# Reshaping a nanobody against NusG

We start with a 115-residue nanobody whose CDR1 rests against a helix of its target, while CDR2 lies across neighbouring strands and loops. That target is NusG, a transcription termination/antitermination protein from Eubacteriales.

Target sequence: MDTKDERKWYAVFVTTGEEDKVKERIHFRMYDELKALVPKRRMRERKEGKWQERIRPLFPGYVLLNGQINNRTYNLISDIPGVIRLLKDTNGPQEIHENEIWVLLRLMAENEVIGSSKLYVQDEKIKVIEGPLMGLEGYIKAVNKRKGRVKVFLSLMGEPRIVELCITMVQPA

Starting nanobody: EVQLVESGGGLVQTGDSLRLSCAASGSLSAATQAAWFRQAPGKQRELVARVFGSFVTYYADFAKVRFTISRDTAKQTVYLQMSSLRPEDTAVYYCAVRLGKKDYWGQGTQVTVSS

The predicted pose of the binder on its target:
């Protein structure tokens, strides 16, 4: 017995800054056929001497799609304002690898906006005790204690993507 | 290795609501999909609802308006909220989750809707 779902994940390259607008346009035109996702992260940034919290796309310029893409939906997506192109290879629309999407869905398991994680470093090993990075320590490539950030090594469509996520350093228990 | 146990089924009348729960013996934080299926006697098992992560949901046509799938990752539980139940909703309801590349299934819970 297996769960069959013919829907796959795809990526659409869009004008940077237009990700949410393109998501809304896709849902307006193709609500029942495609679900659009813009993975986001919550960041603390210092601008002009003041700390502020910003929500940023995880992958600027990309909108992820779940559904079935045929010639009709492909053409409709291509005509949406802000869309540069649906990512494809020689065989047509290119699927996001299941292992790539699995990591993203796990990071967003509790919230579509990826929040902060609590971690400590002991004996040169990273231990996440709370938050979206729990159990994903192997994806962390660098810890910046001063900024309260980590560099996370992800992959999208087979291409490496290094992203920063917020953390809180805590003491070992 | 995760065990899934459904609960919340029973005998109800047409128009009633039920909330099915699916409790996991371990963490579901790594689960990329969760779903509910149902099987009536003499029929094939059919999808009721599916969720990718906790928020990209899909429903069979018969469920789109009346049923809602959700997850509570803190409680390691998957839910199916059913409303406006009909006799044709009578079936054994199964919870399923995907962890890594493997699917795990519960043993099912009976829902019977009387006229």
């Amino acid at each position: 017995m297996d769960t069959k779902d013919e829907r796959k994940w795809y990526a659409v390259f869009v004008t940077t800054g237009e990700e949410d607008k393109v998501k809304e346009r896709i849902h307006f035109r193709m609500y029942d056929e495609l679900k659009a996702l813009v993975p986001k992260r919550r960041m603390r940034e210092r601008k002009e001497g003041k700390w502020q919290e910003r929500i940023r796309p995880l992958f600027p310029g990309y909108v992820l799609l779940n559904g079935q893409i045929n010639n009709r939906t492909y053409n409709l997506i291509s005509d949406i304002p802000g869309v540069i192109r649906l990512l494809k290879d020689t065989n047509g629309p290119q699927e996001i690898h299941e292992n790539e999407i699995w990591v993203l869905l796990r990071l967003m398991a509790e919230n579509e906006v990826i929040g902060s994680s609590k971690l400590y470093v002991q004996d040169e090993k990273i231990k996440v005790i709370e938050g979206p990075l729990m159990g994903l320590e192997g994806y962390i490539k660098a810890v910046n204690k001063r900024k309260g950030r980590v560099k996370v090594f992800l992959s999208l469509m087979g291409e490496p993507r290094i992203v920063e996520l917020c953390i809180t350093m805590v003491q070992p228990a | 290795e995760v065990q899934l146990v459904e609960s919340g089924g029973g005998l109800v009348q047409t128009g009633d609501s039920l909330r099915l729960s699916c409790a996991a013996s371990g963490s579901l934080s790594a689960a990329t999909q969760a779903a509910w299926f149902r099987q009536a006697p003499g029929k094939q098992r059919e999808l009721v609802a599916r969720v990718f992560g906790s928020f990209v949901t899909y429903y069979a046509d018969f469920a789109k308006v009346r049923f809602t799938i959700s997850r509570d990752t803190a409680k390691q539980t998957v839910y199916l909220q059913m409303s406006s139940l009909r006799p044709e909703d009578t079936a054994v309801y199964y919870c399923a989750v995907r962890l890594g590349k493997k699917d795990y299934w519960g043993q099912g819970t009976q829902v019977t809707v009387s006229s």

The structures and binding effects we will see may look plausible, but all are computed and none is measured. Residues are numbered sequentially along each chain, without an antibody numbering scheme.

On the helix, the nanobody's Ala30 meets target Arg106, and its Thr32 meets Trp102 and Leu105. In CDR2, Arg50 pairs with target Asp5, while the stretch from Phe52 to Tyr58 reaches target residues including Trp9, Lys35, Leu37 and Asn66. Framework residues cover the target's N-terminus. Every mutation is in the nanobody, and each mutant is compared with the parent, the best design so far.

1. With p.Gly100Thr and p.Asp103Tyr, predicted affinity is essentially unchanged, and we keep the parent. Both sit in CDR3. Position 100 only grazes target Trp102 before and after, and Tyr103 gives up the aspartate's faint contact with target Asp2. Neither larger side chain finds much to hold.

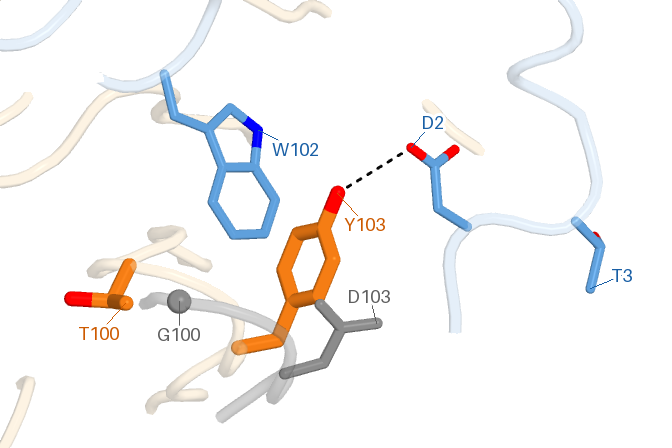
Mutations p.Asp103Tyr and p.Gly100Thr with target Asp2, Thr3 and Trp102; in the close-ups, old side chains are gray, new ones orange and target residues blue. In every panel, a dashed line is a polar contact in that particular model; the text counts only contacts that most of the models share.

2. Next come p.Tyr58Gly and p.Asp103Leu, and the modelled interaction gets much weaker, with no reliable placement of the nanobody. In the parent, Tyr58 lies against target Arg7, Lys35 and Asn66 and hydrogen-bonds to Asn66, including its backbone. Glycine offers neither ring nor hydroxyl. Since position 103 has already tolerated a change, losing the tyrosine is the likelier cause.

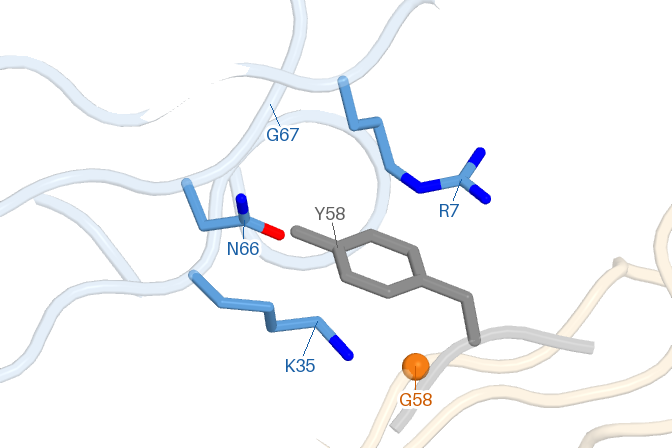
Mutation p.Tyr58Gly with target Arg7, Lys35, Asn66 and Gly67.

3. The mutant carrying p.Arg50Ala and p.Val56Ile is inferior by the score, and its position on the target is uncertain. Alanine cannot make Arg50's salt bridge to target Asp5, and isoleucine adds bulk where Val56 sits against target Lys35. Either could be responsible.

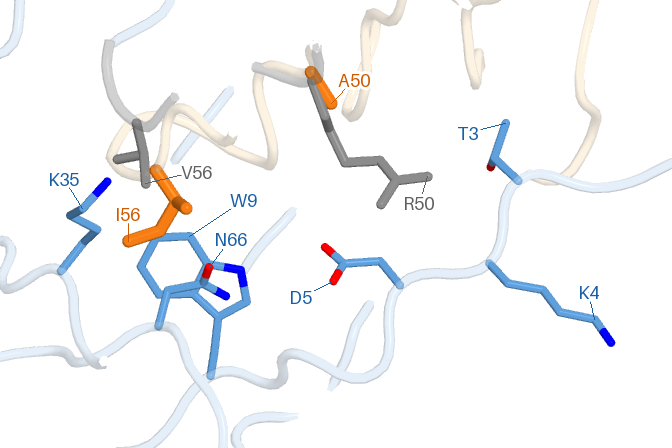
Mutations p.Val56Ile and p.Arg50Ala, overlaid on the parent's pose, with target Thr3, Lys4, Asp5, Trp9, Lys35 and Asn66.

4. Combining p.Phe55Asp with p.Gly100Ser decreases predicted affinity sharply and leaves no dependable pose. The parent's Phe55 nestles against target Leu37, Met108 and Glu112. Aspartate would put a negative charge beside two greasy side chains and an acid, which probably matters more than a serine at the edge of the interface.

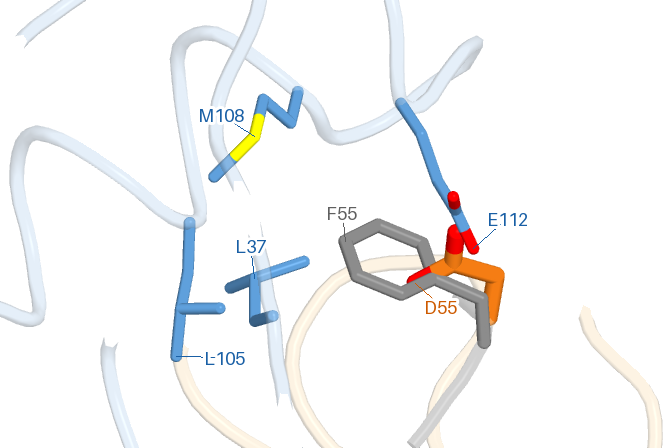
Mutation p.Phe55Asp, overlaid on the parent's pose, with target Leu37, Leu105, Met108 and Glu112.

5. Now we take p.Thr32Trp and p.Phe55Asn: the modelled interaction gets far weaker, and the complex cannot be placed with confidence. Asparagine is neutral but still lacks the phenylalanine's broad nonpolar face. Tryptophan in CDR1 may also crowd target Trp102 and Leu105, where the small threonine fits. We cannot separate the two effects.

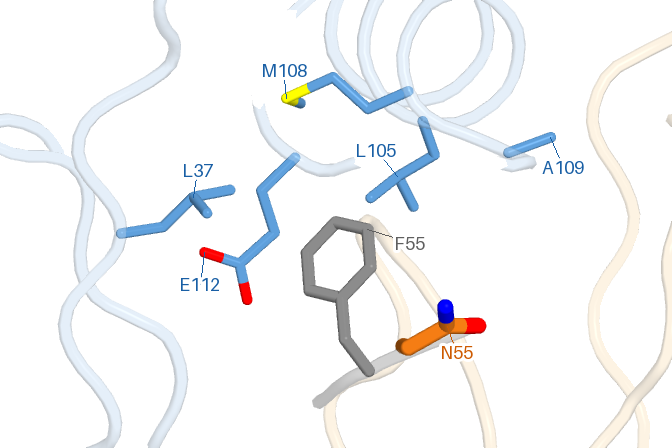
Mutation p.Phe55Asn, overlaid on the parent's pose, with target Leu37, Leu105, Met108, Ala109 and Glu112.

6. For p.Ala30Phe with p.Phe52Tyr, predicted affinity increases greatly, and this mutant becomes the parent. Where Ala30 reached only target Arg106, Phe30 also covers Trp102, Gly135 and Leu136. Tyr52 keeps the old ring's contact with target Trp9, trades Leu105 for Arg7 and Asn66, and hydrogen-bonds to the Arg7 backbone, as its new hydroxyl allows. Elsewhere, nanobody Gln33 gains a hydrogen bond to target Glu6. Both the broader packing and the new polar contacts may contribute.

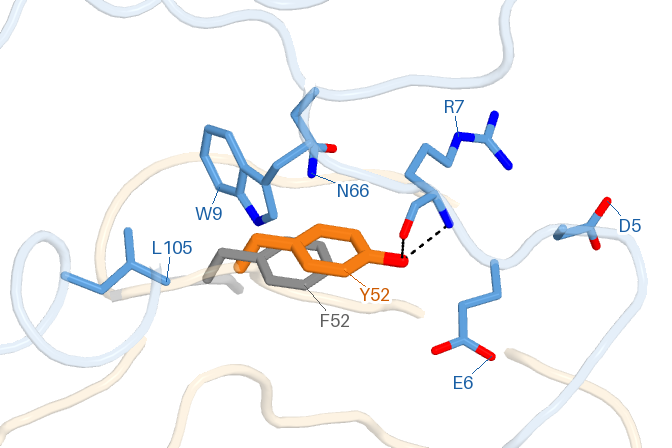
Mutation p.Phe52Tyr with target Asp5, Glu6, Arg7, Trp9, Asn66 and Leu105.

7. Adding p.Phe55Gly and p.Thr57Ile gives a mutant far inferior by the score, without a trustworthy pose. In this parent, Phe55 rests on target Asn111 and Glu112, and glycine removes that packing. Thr57 hydrogen-bonds to target Lys35 through its own backbone, which isoleucine could in principle still do, so suspicion falls mainly on the missing ring.

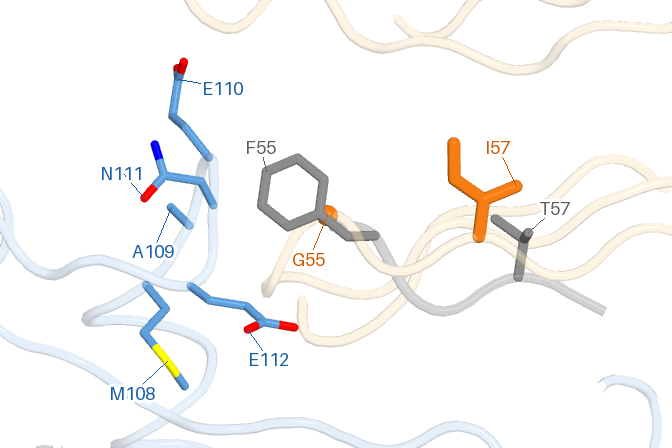
Mutations p.Phe55Gly and p.Thr57Ile with target Met108, Ala109, Glu110, Asn111 and Glu112.

8. With p.Phe30Lys and p.Ser54Gly, the modelled interaction gets stronger, and both are carried forward in a new parent. Lys30 keeps only target Trp102 of the phenylalanine's partners, and Gly54 loses the serine's hydrogen bond to the backbone of target Ala109. Those local losses do not explain the gain. Perhaps the loops settle better: nanobody Ser29 now hydrogen-bonds to target Arg106, and Thr32 and Val56 reach target Glu98 and Leu37 respectively, although framework Thr73 loses its bond to target Glu110.

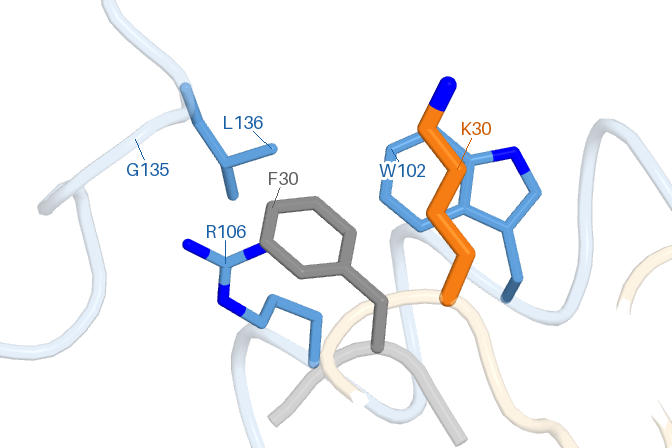
Mutation p.Phe30Lys with target Trp102, Arg106, Gly135 and Leu136.

9. Predicted affinity decreases with p.Gly53Ala and p.Gly100Asp. Gly53 only brushes target Leu105; alanine also brushes Met108 and Ala109 without packing firmly. Position 100 swaps a marginal contact with target Glu98 for one with Arg106. Meanwhile nanobody Ser29 loses its bond to Arg106, and Lys30 leaves Trp102 to sit near that arginine, positive against positive. The extra methyl group may be nudging the nanobody out of place.

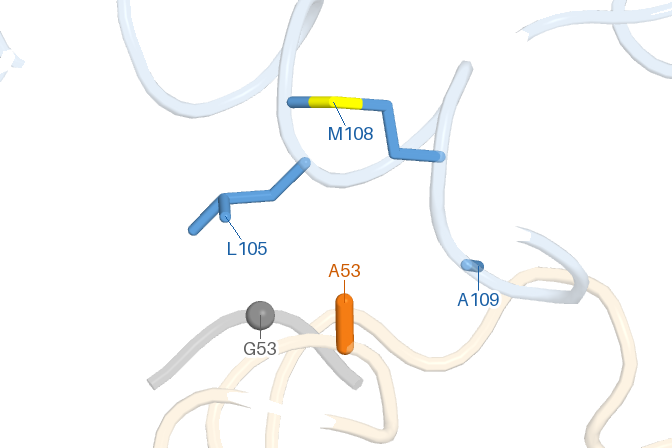
Mutation p.Gly53Ala with target Leu105, Met108 and Ala109.

10. Pairing p.Lys30Phe with p.Gly100Asp makes the modelled interaction weaker. The restored phenylalanine lies on target Arg106 and Met134 instead of the lysine's Trp102, which Asp100 merely skims. Nanobody Ser29 switches from target Arg106 to Glu110, and Thr32 loses its hydrogen bond to target Glu98. The ring does not recover its earlier seat, and the CDR1 rearrangement may be the cost.

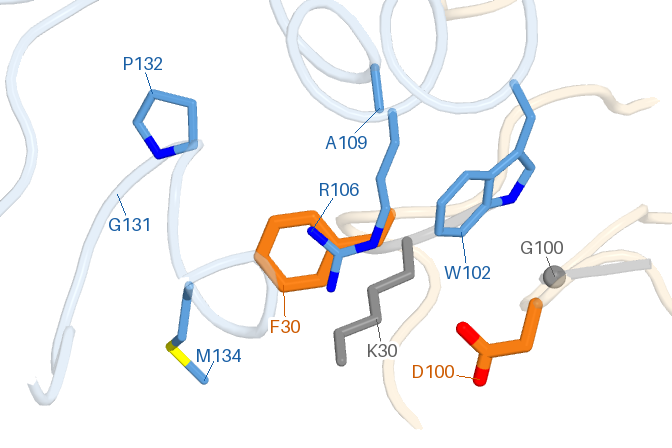
Mutations p.Lys30Phe and p.Gly100Asp, with the parent overlaid on the mutant's pose, beside target Trp102, Arg106, Ala109, Gly131, Pro132 and Met134.

11. When p.Gly100Asp comes with p.Lys101Leu, the score is about level, and the parent stays. Asp100 makes no lasting contact, while Leu101 leans on target Glu98 where the lysine had no regular partner. Unless these effects cancel, aspartate is tolerated here, which points toward its companion mutations in the previous two mutants.

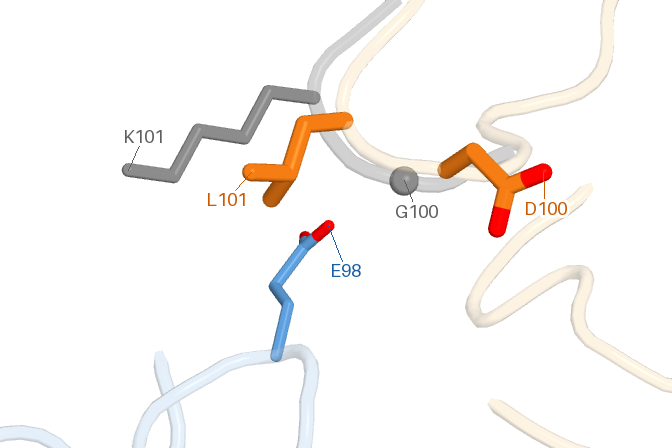
Mutations p.Lys101Leu and p.Gly100Asp with target Glu98.

12. The combination of p.Phe55Gly and p.Lys101Leu brings a large decrease in predicted affinity and no well-defined pose. The parent's Phe55 spans target Leu37, Met108, Glu110, Asn111 and Glu112, a surface glycine cannot cover. We have just seen Leu101 tolerated, so this is strong, if indirect, evidence for the ring.

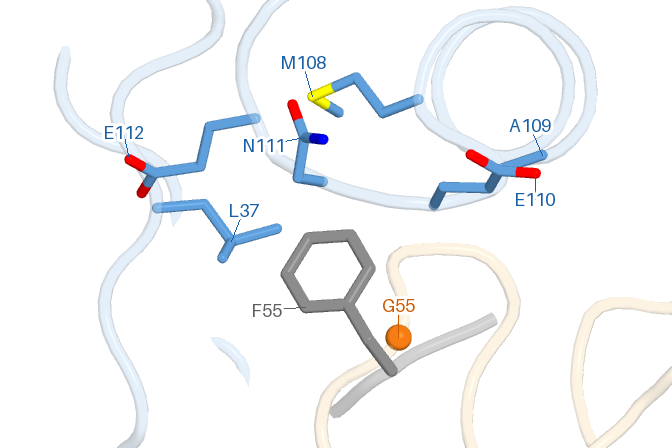
Mutation p.Phe55Gly, overlaid on the parent's pose, with target Leu37 and Met108 through Glu112.

13. With p.Gly53Ala and p.Leu99Ile, the mutant is far inferior by the score. Position 53 still just grazes target Leu105, and position 99 in CDR3 has no persistent target contact either way. The contacts offer no explanation. Both mutants with Ala53 fare poorly, so the loop may need glycine's backbone freedom, though the branched isoleucine could also disturb CDR3.

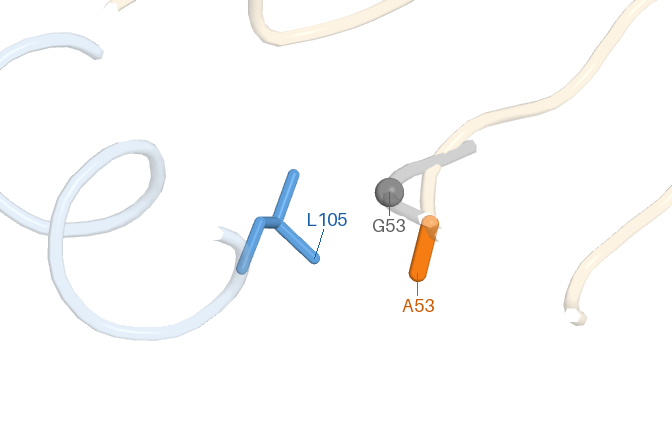
Mutation p.Gly53Ala with target Leu105.

14. The modelled interaction gets weaker with p.Val56Ile and p.Thr57Ile. Val56 fits against target Lys35, Leu37 and Asn66; isoleucine keeps Lys35 but exchanges the other two for Trp9. Ile57 loses the backbone hydrogen bond to Lys35. The added bulk seems to shift this stretch of CDR2, and a new bond from nanobody Tyr58 to target Arg7 does not make up for it.

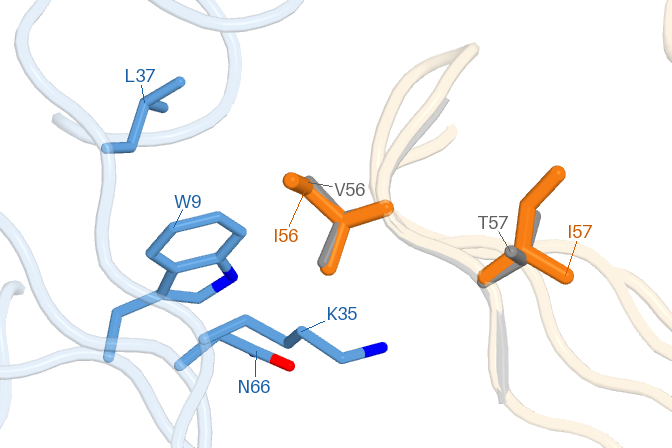
Mutations p.Val56Ile and p.Thr57Ile with target Trp9, Lys35, Leu37 and Asn66.

15. For p.Gln33Glu with p.Val56Ile, predicted affinity decreases steeply. Gln33 in CDR1 hydrogen-bonds to target Glu6; glutamate still touches Met1 but loses that bond and puts its charge near target Asp5. Ile56 again gains target Trp9 and loses Asn66, while nanobody Ser29 and Thr32 lose their hydrogen bonds to the helix. Repulsion from the acidic N-terminal segment plausibly adds to a poorer fit at position 56.

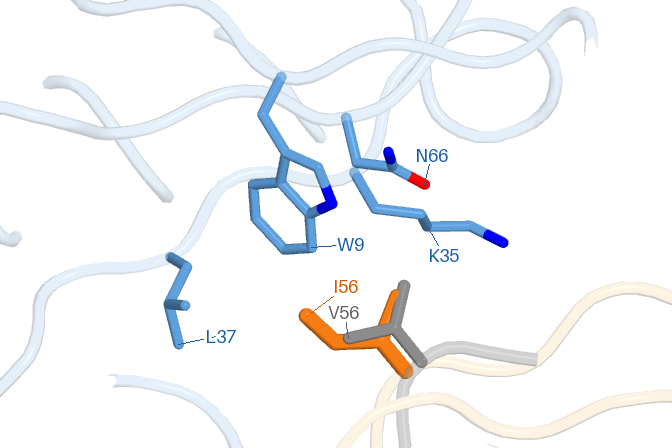
Mutation p.Val56Ile with target Trp9, Lys35, Leu37 and Asn66.

The best design overall is therefore mutant 8, which differs from the start by p.Ala30Lys, p.Phe52Tyr and p.Ser54Gly. It is far superior to the start by the score, and its interface is predicted with confidence.

Final nanobody: EVQLVESGGGLVQTGDSLRLSCAASGSLSKATQAAWFRQAPGKQRELVARVYGGFVTYYADFAKVRFTISRDTAKQTVYLQMSSLRPEDTAVYYCAVRLGKKDYWGQGTQVTVSS

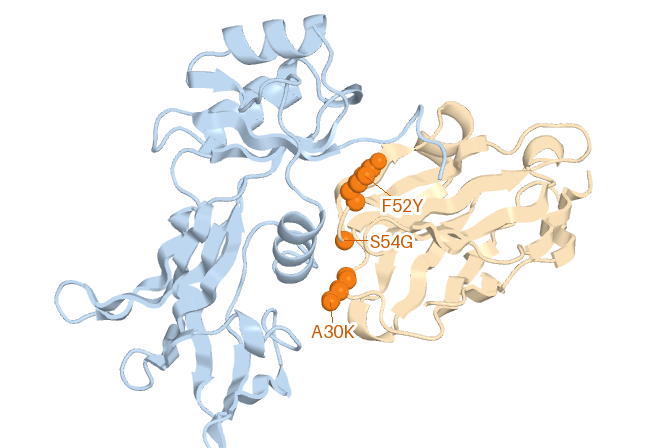
The final complex, with the target pale blue, the nanobody pale orange and side chains that differ from the start as orange spheres.

So what does this target want? Remembering that the mutations all came in pairs, the predictions favor three aromatic residues in the nanobody's CDR2: Phe55 over target Leu37 and Met108, and Tyr52 and Tyr58, which combine packing with hydrogen bonds around target Arg7 and Asn66. Between them, they favor compact residues: glycines at 53 and 54, Val56, and Thr57 with its backbone bond to target Lys35.

In CDR1, the favored arrangement has small hydroxyl-bearing Ser29 and Thr32 bonding to target Arg106 and Glu98, with Lys30 against Trp102. The acidic N-terminal segment suits hydrogen-bond donors and positive charge, supplied by nanobody Gln33 and Arg98 at target Glu6. Nanobody positions 100, 101 and 103 look tolerant, but show no predicted gain. The predictions argue against removing the rings at 55 or 58, adding bulk at 53, 56 or 57, and placing an acid at 33 or 55.